# Mutating a nanobody against a Saprospiraceae sporulation protein

The nanobody covers a surface made mostly of β-strands on its target, a sporulation protein from a Saprospiraceae bacterium. Hydrophobic side chains lie beside acidic ones here, and the starting design reaches them with its CDR2 and CDR3 loops. All structures and binding changes described below are computed rather than measured.

Target sequence: MFKKIKNILGIEGVKVKLDLPEEVQTKDGIIKGKLVFSSQTEQRVTEMSIKLIEKYRRGRNDSKLINEYLLGSIIVDMDLTIPENGEKTVEFELPFNKMLSEMDQLESKNFLAKALVKMAKKLKNVQSEYKVEASVVVQGTRLHPMDSQAIDLKQ

Starting nanobody sequence: QVQLVESGGGLVQAGGSLRLSCAASGRTSSIYAMGWFRQAPGKEREFVAAINSLVPVTYYADSVKGRFTISRDNAKNTVYLQMNSLKPEDTAVYYCAALATDSRSARDPELYDYWGQGTQVTVSS

This is the structural model for those sequences.
Amino acid sequence: MFKKIKNILGIEGVKVKLDLPEEVQTKDGIIKGKLVFSSQTEQRVTEMSIKLIEKYRRGRNDSKLINEYLLGSIIVDMDLTIPENGEKTVEFELPFNKMLSEMDQLESKNFLAKALVKMAKKLKNVQSEYKVEASVVVQGTRLHPMDSQAIDLKQ
Amino acid sequence: QVQLVESGGGLVQAGGSLRLSCAASGRTSSIYAMGWFRQAPGKEREFVAAINSLVPVTYYADSVKGRFTISRDNAKNTVYLQMNSLKPEDTAVYYCAALATDSRSARDPELYDYWGQGTQVTVSS
Repeated sequence: MFKKIKNILGIEGVKVKLDLPEEVQTKDGIIKGKLVFSSQTEQRVTEMSIKLIEKYRRGRNDSKLINEYLLGSIIVDMDLTIPENGEKTVEFELPFNKMLSEMDQLESKNFLAKALVKMAKKLKNVQSEYKVEASVVVQGTRLHPMDSQAIDLKQ
Repeated sequence: QVQLVESGGGLVQAGGSLRLSCAASGRTSSIYAMGWFRQAPGKEREFVAAINSLVPVTYYADSVKGRFTISRDNAKNTVYLQMNSLKPEDTAVYYCAALATDSRSARDPELYDYWGQGTQVTVSS
């Protein structure tokens, strides 16, 4: 009886968790990771989306500018059953292209431009942060379970 | 430029088995999915099975679920279709195809960029 009432009150739902390496070499052009699904009730996952996003900050203090760039994305249709009180793990490979970052692209093309970009980054407080976002579609619900995890891209 | 070469077709009795192979060569790093389609005489080409290259997810037409299994050997850039419990209605030319654009629509033949020449499968009564 208590278990039924707990399920009826909406404590169930698919939860997702990213399992990523802490750092990835930019030259690899691919992130290999895992998405772990869990649920208290049986559920069906019908789509998985994985994105690599760069947050590019420029400016100082009150005048900071924030841009987001999509460096890579996959969207996969699927029919994955998550058993009651169960767990499933799906491995994935996410291709990406770091050359979409305007500042990094200028830095890689020319030694003089590289030096100027380094000085500009210091003077303008330029920062790039990277994260992977996962989102899934579950049959019978309009909420999309999601997770995100920061990752380091090394040159 | 991806090239696909099918093999393994032939004549088999109903209830028998065949294994099709599709070897991919060229710029295979750009392949998001590989699939099998079939076309019987006078019929439209129909989806059979596909496998995603980036995620271990497979897709099957309802007519072949439980009888056919698609698998992948990444070291050989080869996709296999194991066909069991074959029926006369499985008789068709089977085509391997590769999707190089987006992994979302592995079932739609119009989205596949590369095609093999086909291999004949004939299932006799």

Numbering is sequential along each chain and follows no antibody scheme. Every mutation is in the binder, and each candidate is built from and compared with the running best, initially the starting design.

## 1. p.Val55Arg, p.Tyr59Phe and p.Arg104Glu

In CDR2, Val55 rests against target Met48, Val76 and Phe92, while Tyr59 lies against target Asp77 and hydrogen-bonds to its backbone. Arg104 of CDR3 contacts target Ile75. From what the model says, these mutations likely diminish binding greatly. No reliable binding geometry emerges. A charge among hydrophobic residues, the missing tyrosine hydroxyl and a new acid facing an acidic surface are all plausible causes.

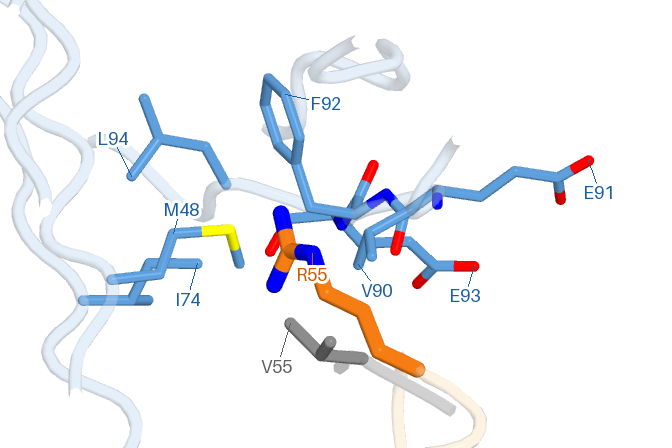
The p.Val55Arg site, overlaid on the earlier pose near target Met48, Ile74 and Phe92, with the old side chain gray, the new one orange and target residues blue. Dashes in these pictures mark polar contacts in a single prediction; the text follows the consensus of the predictions, so the two can differ.

## 2. p.Leu54Phe

Leu54 of CDR2 touches target Ile74 and Pro95 and shares a main-chain hydrogen bond with target Glu93. As a result of the mutation, predicted affinity increases, and this candidate becomes the running best. Phenylalanine keeps those interactions and also packs against Glu93. Its broad, flat ring probably covers this patch more fully than leucine does.

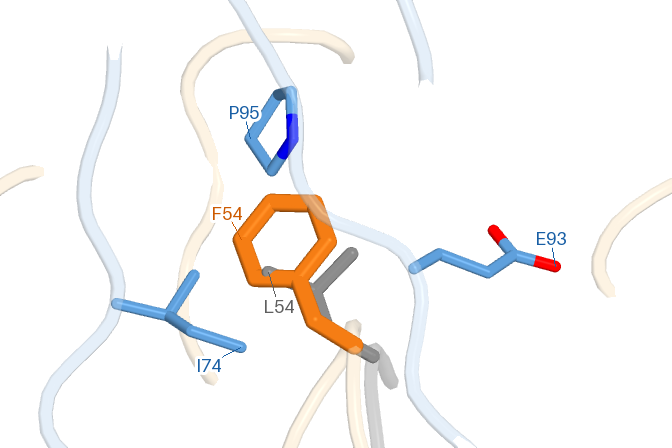
The p.Leu54Phe site with target Ile74, Glu93 and Pro95.

## 3. p.Phe54His, p.Val55Lys, p.Pro56Tyr and p.Tyr59Val

All four positions are in CDR2. Phe54 covers target Ile74, Glu93 and Pro95, and Val55 meets target Met48, Val76 and Phe92. Pro56 grazes target Glu91, and Tyr59 bonds to the backbone of target Asp77. For binding to the target, the combination is predicted to be strongly unfavorable. The model cannot place the nanobody with confidence. More polar side chains at positions 54 and 55 may be responsible, although the four effects cannot be separated.

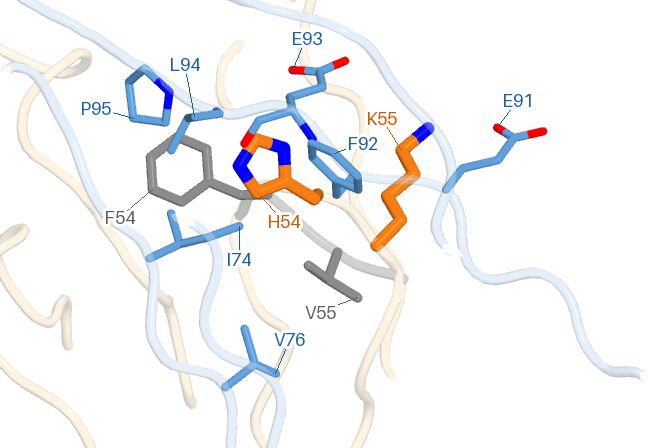
The p.Phe54His and p.Val55Lys sites, overlaid on the earlier pose near target Ile74, Val76, Phe92 and Pro95.

## 4. p.Asp102Pro and p.Ser105Asn

In CDR3, Asp102 hydrogen-bonds to target Ser73, and Ser105 only just reaches target Asp77. According to the model, the pair likely enhances binding, and both mutations are carried forward. Pro102 trades the hydrogen bond for contact with target Ile75, while Asn105 remains marginal. Elsewhere, Tyr32 of CDR1 gains contact with target Pro95. Proline may help by stiffening the loop and removing a negative charge, but a contribution from Asn105 is also possible.

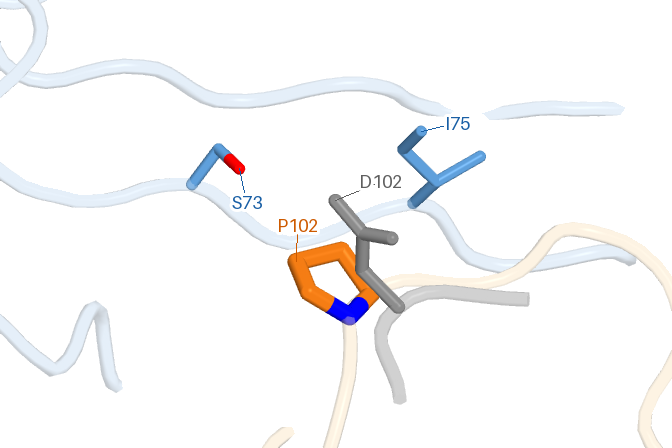
The p.Asp102Pro site with target Ser73 and Ile75.

## 5. p.Pro56Asp and p.Arg104Ser

Binder Pro56 grazes target Glu91. In the running best, binder Arg104 lies against target Glu47 and Ile75 and forms a salt bridge with Glu47. As a result of the two mutations, computed affinity decreases sharply. Asp56 makes a main-chain hydrogen bond with Glu91, but Ser104 merely brushes target Asp77, and binder Tyr32 leaves target Pro95. The lost salt bridge and an acid placed beside Glu91 probably outweigh the new bond.

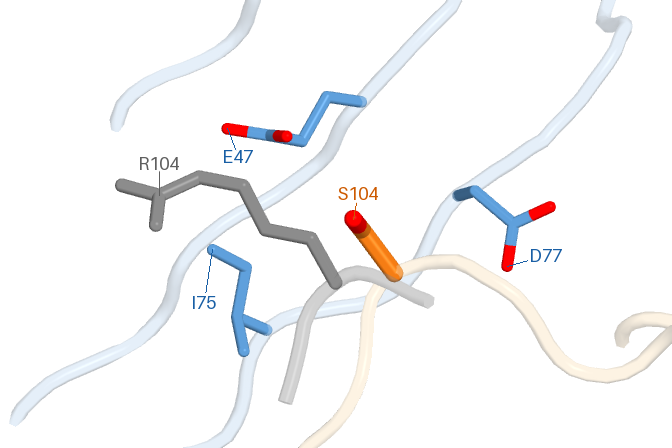
The p.Arg104Ser site with target Glu47, Ile75 and Asp77.

## 6. p.Phe54Trp, p.Pro56Ala and p.Arg104Glu

Binder Phe54 sits on target Ile74, Glu93 and Pro95, Pro56 skims target Glu91, and Arg104 pairs with target Glu47. The predicted effect on the interaction is highly unfavorable. The complex has no dependable pose from which to read contacts. Glu104 would be expected to repel the arginine's former partner, and tryptophan may be too bulky, but neither is tested alone.

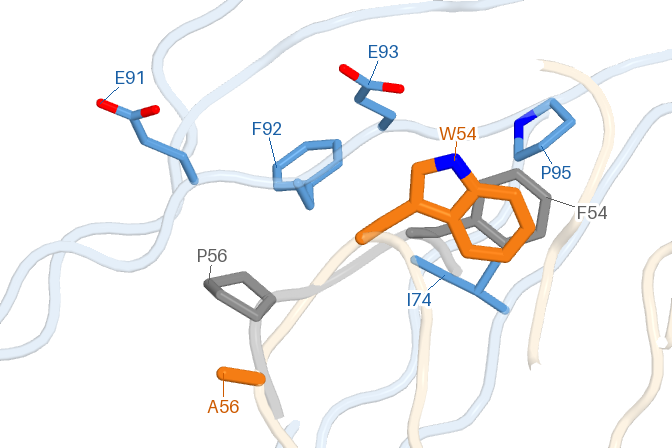
The p.Phe54Trp and p.Pro56Ala sites with target Ile74, Glu91, Glu93 and Pro95.

## 7. p.Pro102Ala

Pro102 of CDR3 rests on target Ile75. The model indicates that alanine here likely diminishes binding. Ala102 makes no lasting contact, and binder Tyr32 loses target Pro95. Proline thus appears to contribute in this design, through direct packing and perhaps by holding a loop shape that supports other contacts.

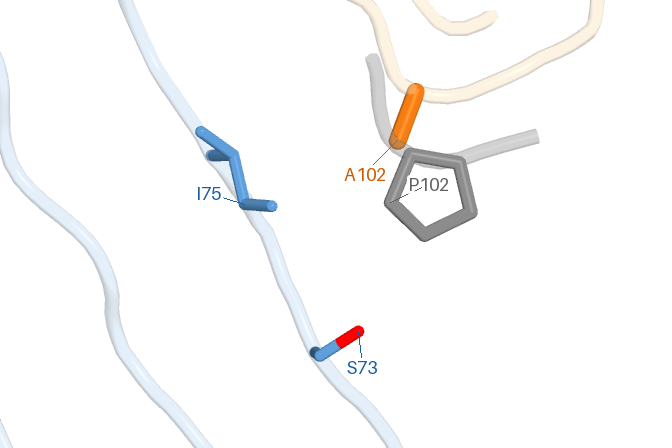
The p.Pro102Ala site with target Ser73 and Ile75.

## 8. p.Val57Ala

Val57 of CDR2 lies against target Val76. With this single mutation, modelled affinity falls steeply. The nanobody no longer adopts a well-defined position on the target. The effect is large for the loss of two methyl groups, which suggests that the β-branched valine supports the shape of CDR2 as well as supplying hydrophobic contact.

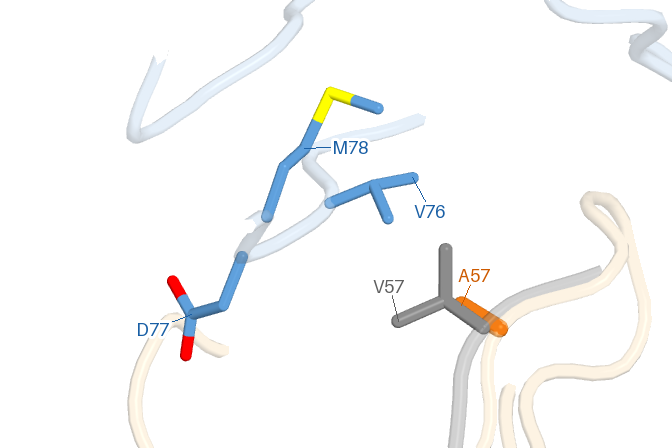
The p.Val57Ala site with target Val76, Asp77 and Met78.

## 9. p.Tyr32Ser

Tyr32 of CDR1 contacts target Ile74 and Pro95, the patch that binder Phe54 also covers. From what the model says, serine likely weakens binding. Ser32 has no persistent contact with the target, presumably because it is too short to reach the surface that the ring covers.

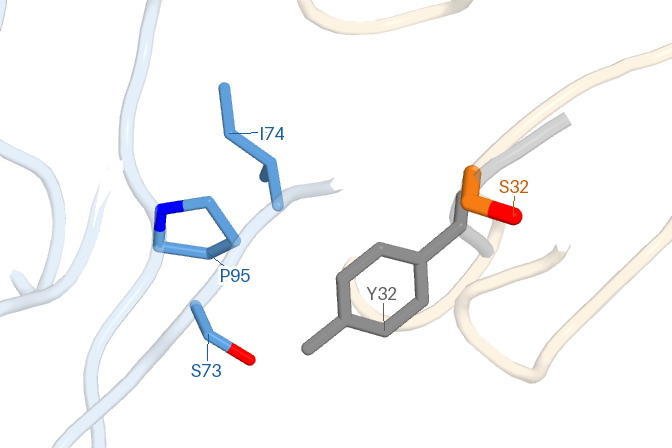
The p.Tyr32Ser site with target Ser73, Ile74 and Pro95.

## 10. p.Tyr59Val and p.Arg104Asn

Binder Tyr59 hydrogen-bonds to the backbone of target Asp77, and Arg104 makes its salt bridge with target Glu47. Against the target, this pair is computed to be unfavorable.

Val59 touches target Asp77 and Met78 without the hydrogen bond. Asn104 stays against target Glu47 and Ile75, with a hydrogen bond in place of the salt bridge. Binder Asn52 gains contact with target Val76, and binder Lys65 pairs with target Asp79 but also approaches the like-charged target Arg44. Binder Tyr32 and Val57 lose target Pro95 and Val76, respectively. The new interactions apparently fail to repay those given up.

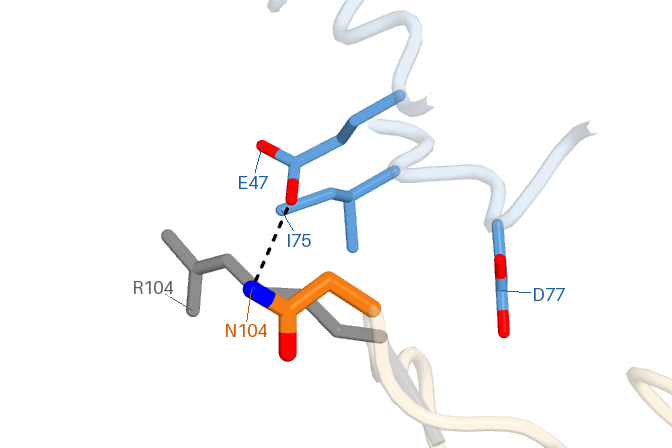
The p.Arg104Asn site with target Glu47, Ile75 and Asp77.

## 11. p.Tyr32Asp

The running best still has Tyr32 against target Ile74 and Pro95. As a result of the change to aspartate, predicted affinity decreases greatly. Asp32 holds no stable contact, although binder Tyr59 gains a hydrogen bond to target Asp77. Serine and aspartate both remove the ring, so the larger penalty here may reflect a negative charge near a hydrophobic patch with acidic neighbors.

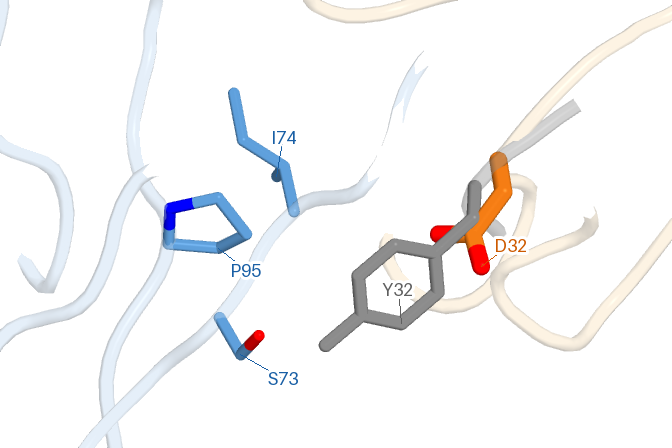
The p.Tyr32Asp site with target Ser73, Ile74 and Pro95.

## 12. p.Asn52Glu, p.Pro56Ser and p.Leu99Arg

In CDR2, Asn52 lightly touches target Ile75 and Val76, as Pro56 does target Glu91. Leu99 of CDR3 has no regular partner on the target. The prediction for this set is favorable, and all three mutations enter the running best.

Glu52 packs against target Val76, Ser56 remains peripheral, and Arg99 makes no consistent contact. Binder Val55 loses target Phe92, and Val57 loses target Val76. These contacts do not readily explain the gain. Longer-range attraction between Arg99 and the acidic surface is one untested possibility.

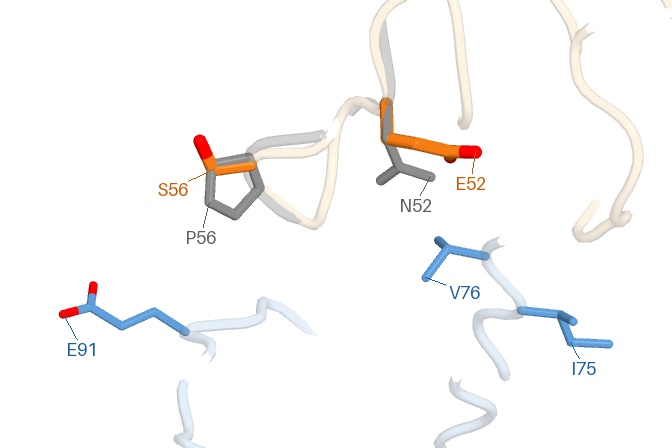
The p.Asn52Glu and p.Pro56Ser sites with target Ile75, Val76 and Glu91.

## 13. p.Phe54Trp, p.Val55Met, p.Pro102Thr and p.Arg104Tyr

Binder Phe54 covers target Ile74, Glu93 and Pro95, and Val55 meets target Met48 and Val76. Pro102 now only skims target Ser73 and Ile74, while Arg104 forms salt bridges with target Glu47 and Asp77. By the model's account, these mutations likely diminish binding severely. No trustworthy pose is found. Crowding in CDR2 and loss of the arginine's charge are both reasonable explanations.

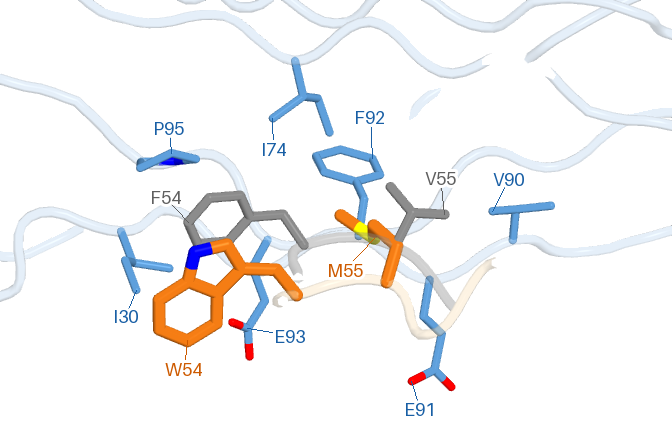
The p.Phe54Trp and p.Val55Met sites, overlaid on the earlier pose near target Ile30, Ile74, Phe92 and Pro95.

## 14. p.Phe54Leu

This mutation restores the starting residue where Phe54 meets target Ile74, Glu93 and Pro95. As a result of the reversion, expected affinity drops sharply. Leu54 keeps the main-chain bond to Glu93 and contact with Pro95, but no longer packs against Ile74 or Glu93.

Binder Tyr32 also leaves this patch, and Arg104 loses its packing against target Glu47. Binder Val55 regains target Phe92 and Ser56 bonds to the backbone of target Glu91, without making up the difference. The phenyl ring may therefore help to seat other loops besides its own.

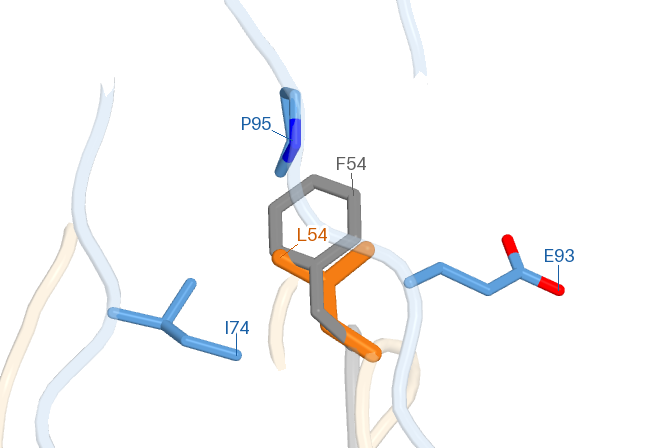
The p.Phe54Leu site with target Ile74, Glu93 and Pro95.

## 15. p.Ser30Thr, p.Ser53Trp, p.Glu110Ser and p.Leu111Thr

Ser30 of CDR1, Ser53 of CDR2, and Glu110 and Leu111 of CDR3 all lack sustained contact with the target. The modelled effect on binding is favorable, and the candidate becomes the running best. None of the new side chains engages the target steadily either, but binder Val55 and Val57 recover contact with target Phe92 and Val76, respectively. The benefit may be indirect, through loop shape or reduced negative charge, and cannot be assigned to one mutation.

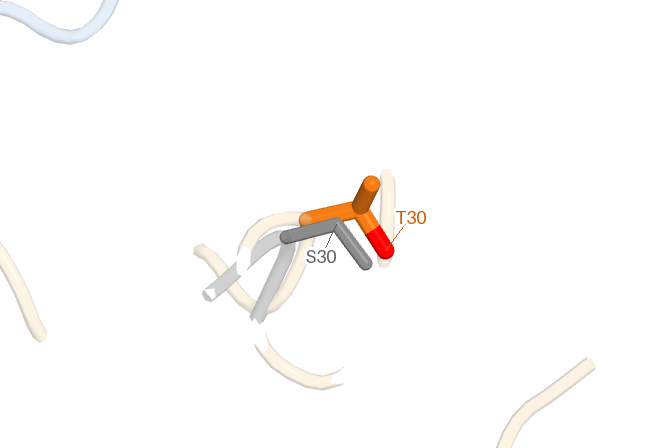
The p.Ser30Thr site, with no target residue near enough to be drawn.

## 16. p.Phe54Ile

Binder Phe54 now reaches target Ile30 as well as Ile74, Glu93 and Pro95. From what the model says, isoleucine likely reduces binding by a wide margin. The placement of the nanobody becomes uncertain. Together with the leucine result, this suggests that hydrophobicity alone is insufficient and that the shape and reach of the phenyl ring matter.

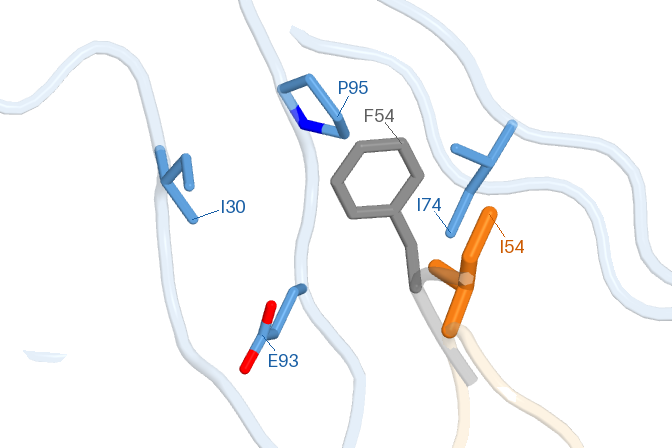
The p.Phe54Ile site with target Ile30, Ile74, Glu93 and Pro95.

## 17. p.Tyr32Phe and p.Asn105Thr

Binder Tyr32 rests on target Ile74 and Pro95, and the backbone of binder Asn105 now hydrogen-bonds to target Asp77. As a result of this pair, predicted affinity decreases. Phe32 preserves the ring's contacts, whereas Thr105 loses the hydrogen bond and scarcely meets Asp77. The contacts point toward position 105, although a role for the tyrosine hydroxyl cannot be excluded.

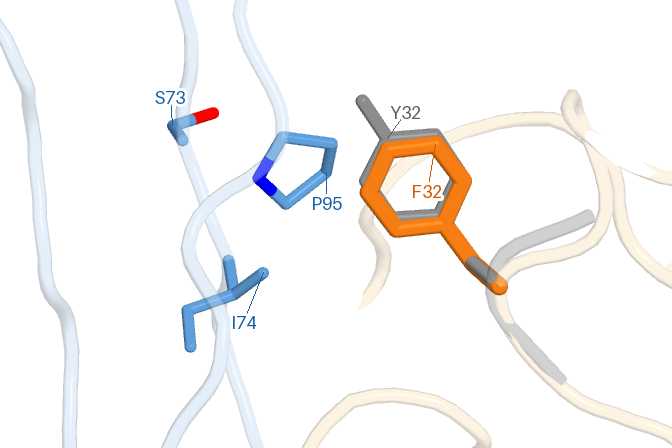
The p.Tyr32Phe site with target Ser73, Ile74 and Pro95.

## The final design and what the predictions favor

Candidate 15 is the overall best, with a confidently modelled interface and predicted binding far better than that of the starting design. It carries p.Ser30Thr, p.Asn52Glu, p.Ser53Trp, p.Leu54Phe, p.Pro56Ser, p.Leu99Arg, p.Asp102Pro, p.Ser105Asn, p.Glu110Ser and p.Leu111Thr.

Final nanobody sequence: QVQLVESGGGLVQAGGSLRLSCAASGRTSTIYAMGWFRQAPGKEREFVAAIEWFVSVTYYADSVKGRFTISRDNAKNTVYLQMNSLKPEDTAVYYCAARATPSRNARDPSTYDYWGQGTQVTVSS

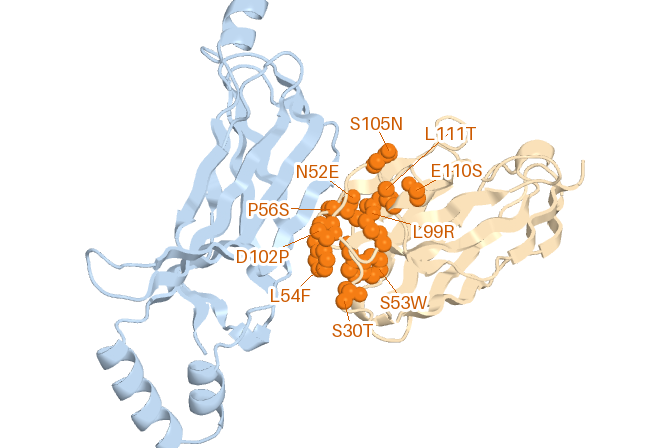
The final complex, with the target pale blue, the binder pale orange and side chains that differ from the start as orange spheres.

The predictions favor a binder that fits closely over the hydrophobic side chains of the target's strands. The clearest preference is for phenylalanine at binder position 54, covering target Ile30, Ile74 and Pro95 while its backbone pairs with target Glu93. A second aromatic ring, binder Tyr32, shares this patch. Compact valines at binder positions 55 and 57 together cover target Met48, Val76 and Phe92, although only Val57 is tested alone. Proline is preferred to alanine at binder position 102.

At the neighboring acidic residues, the favored design pairs binder Arg104 with target Glu47 and offers target Asp77 hydrogen bonds from binder Tyr59 and the Asn105 backbone. Every candidate that replaces one of these three fares worse, though always with other mutations present. Positions without steady contact can also improve the prediction in combination.

The predictions argue against leucine or isoleucine at binder position 54, a small polar or acidic residue at 32, and a shorter side chain at 57. With less certainty, they also disfavor histidine or tryptophan at 54, long or charged side chains at 55, and loss of the positive charge at 104.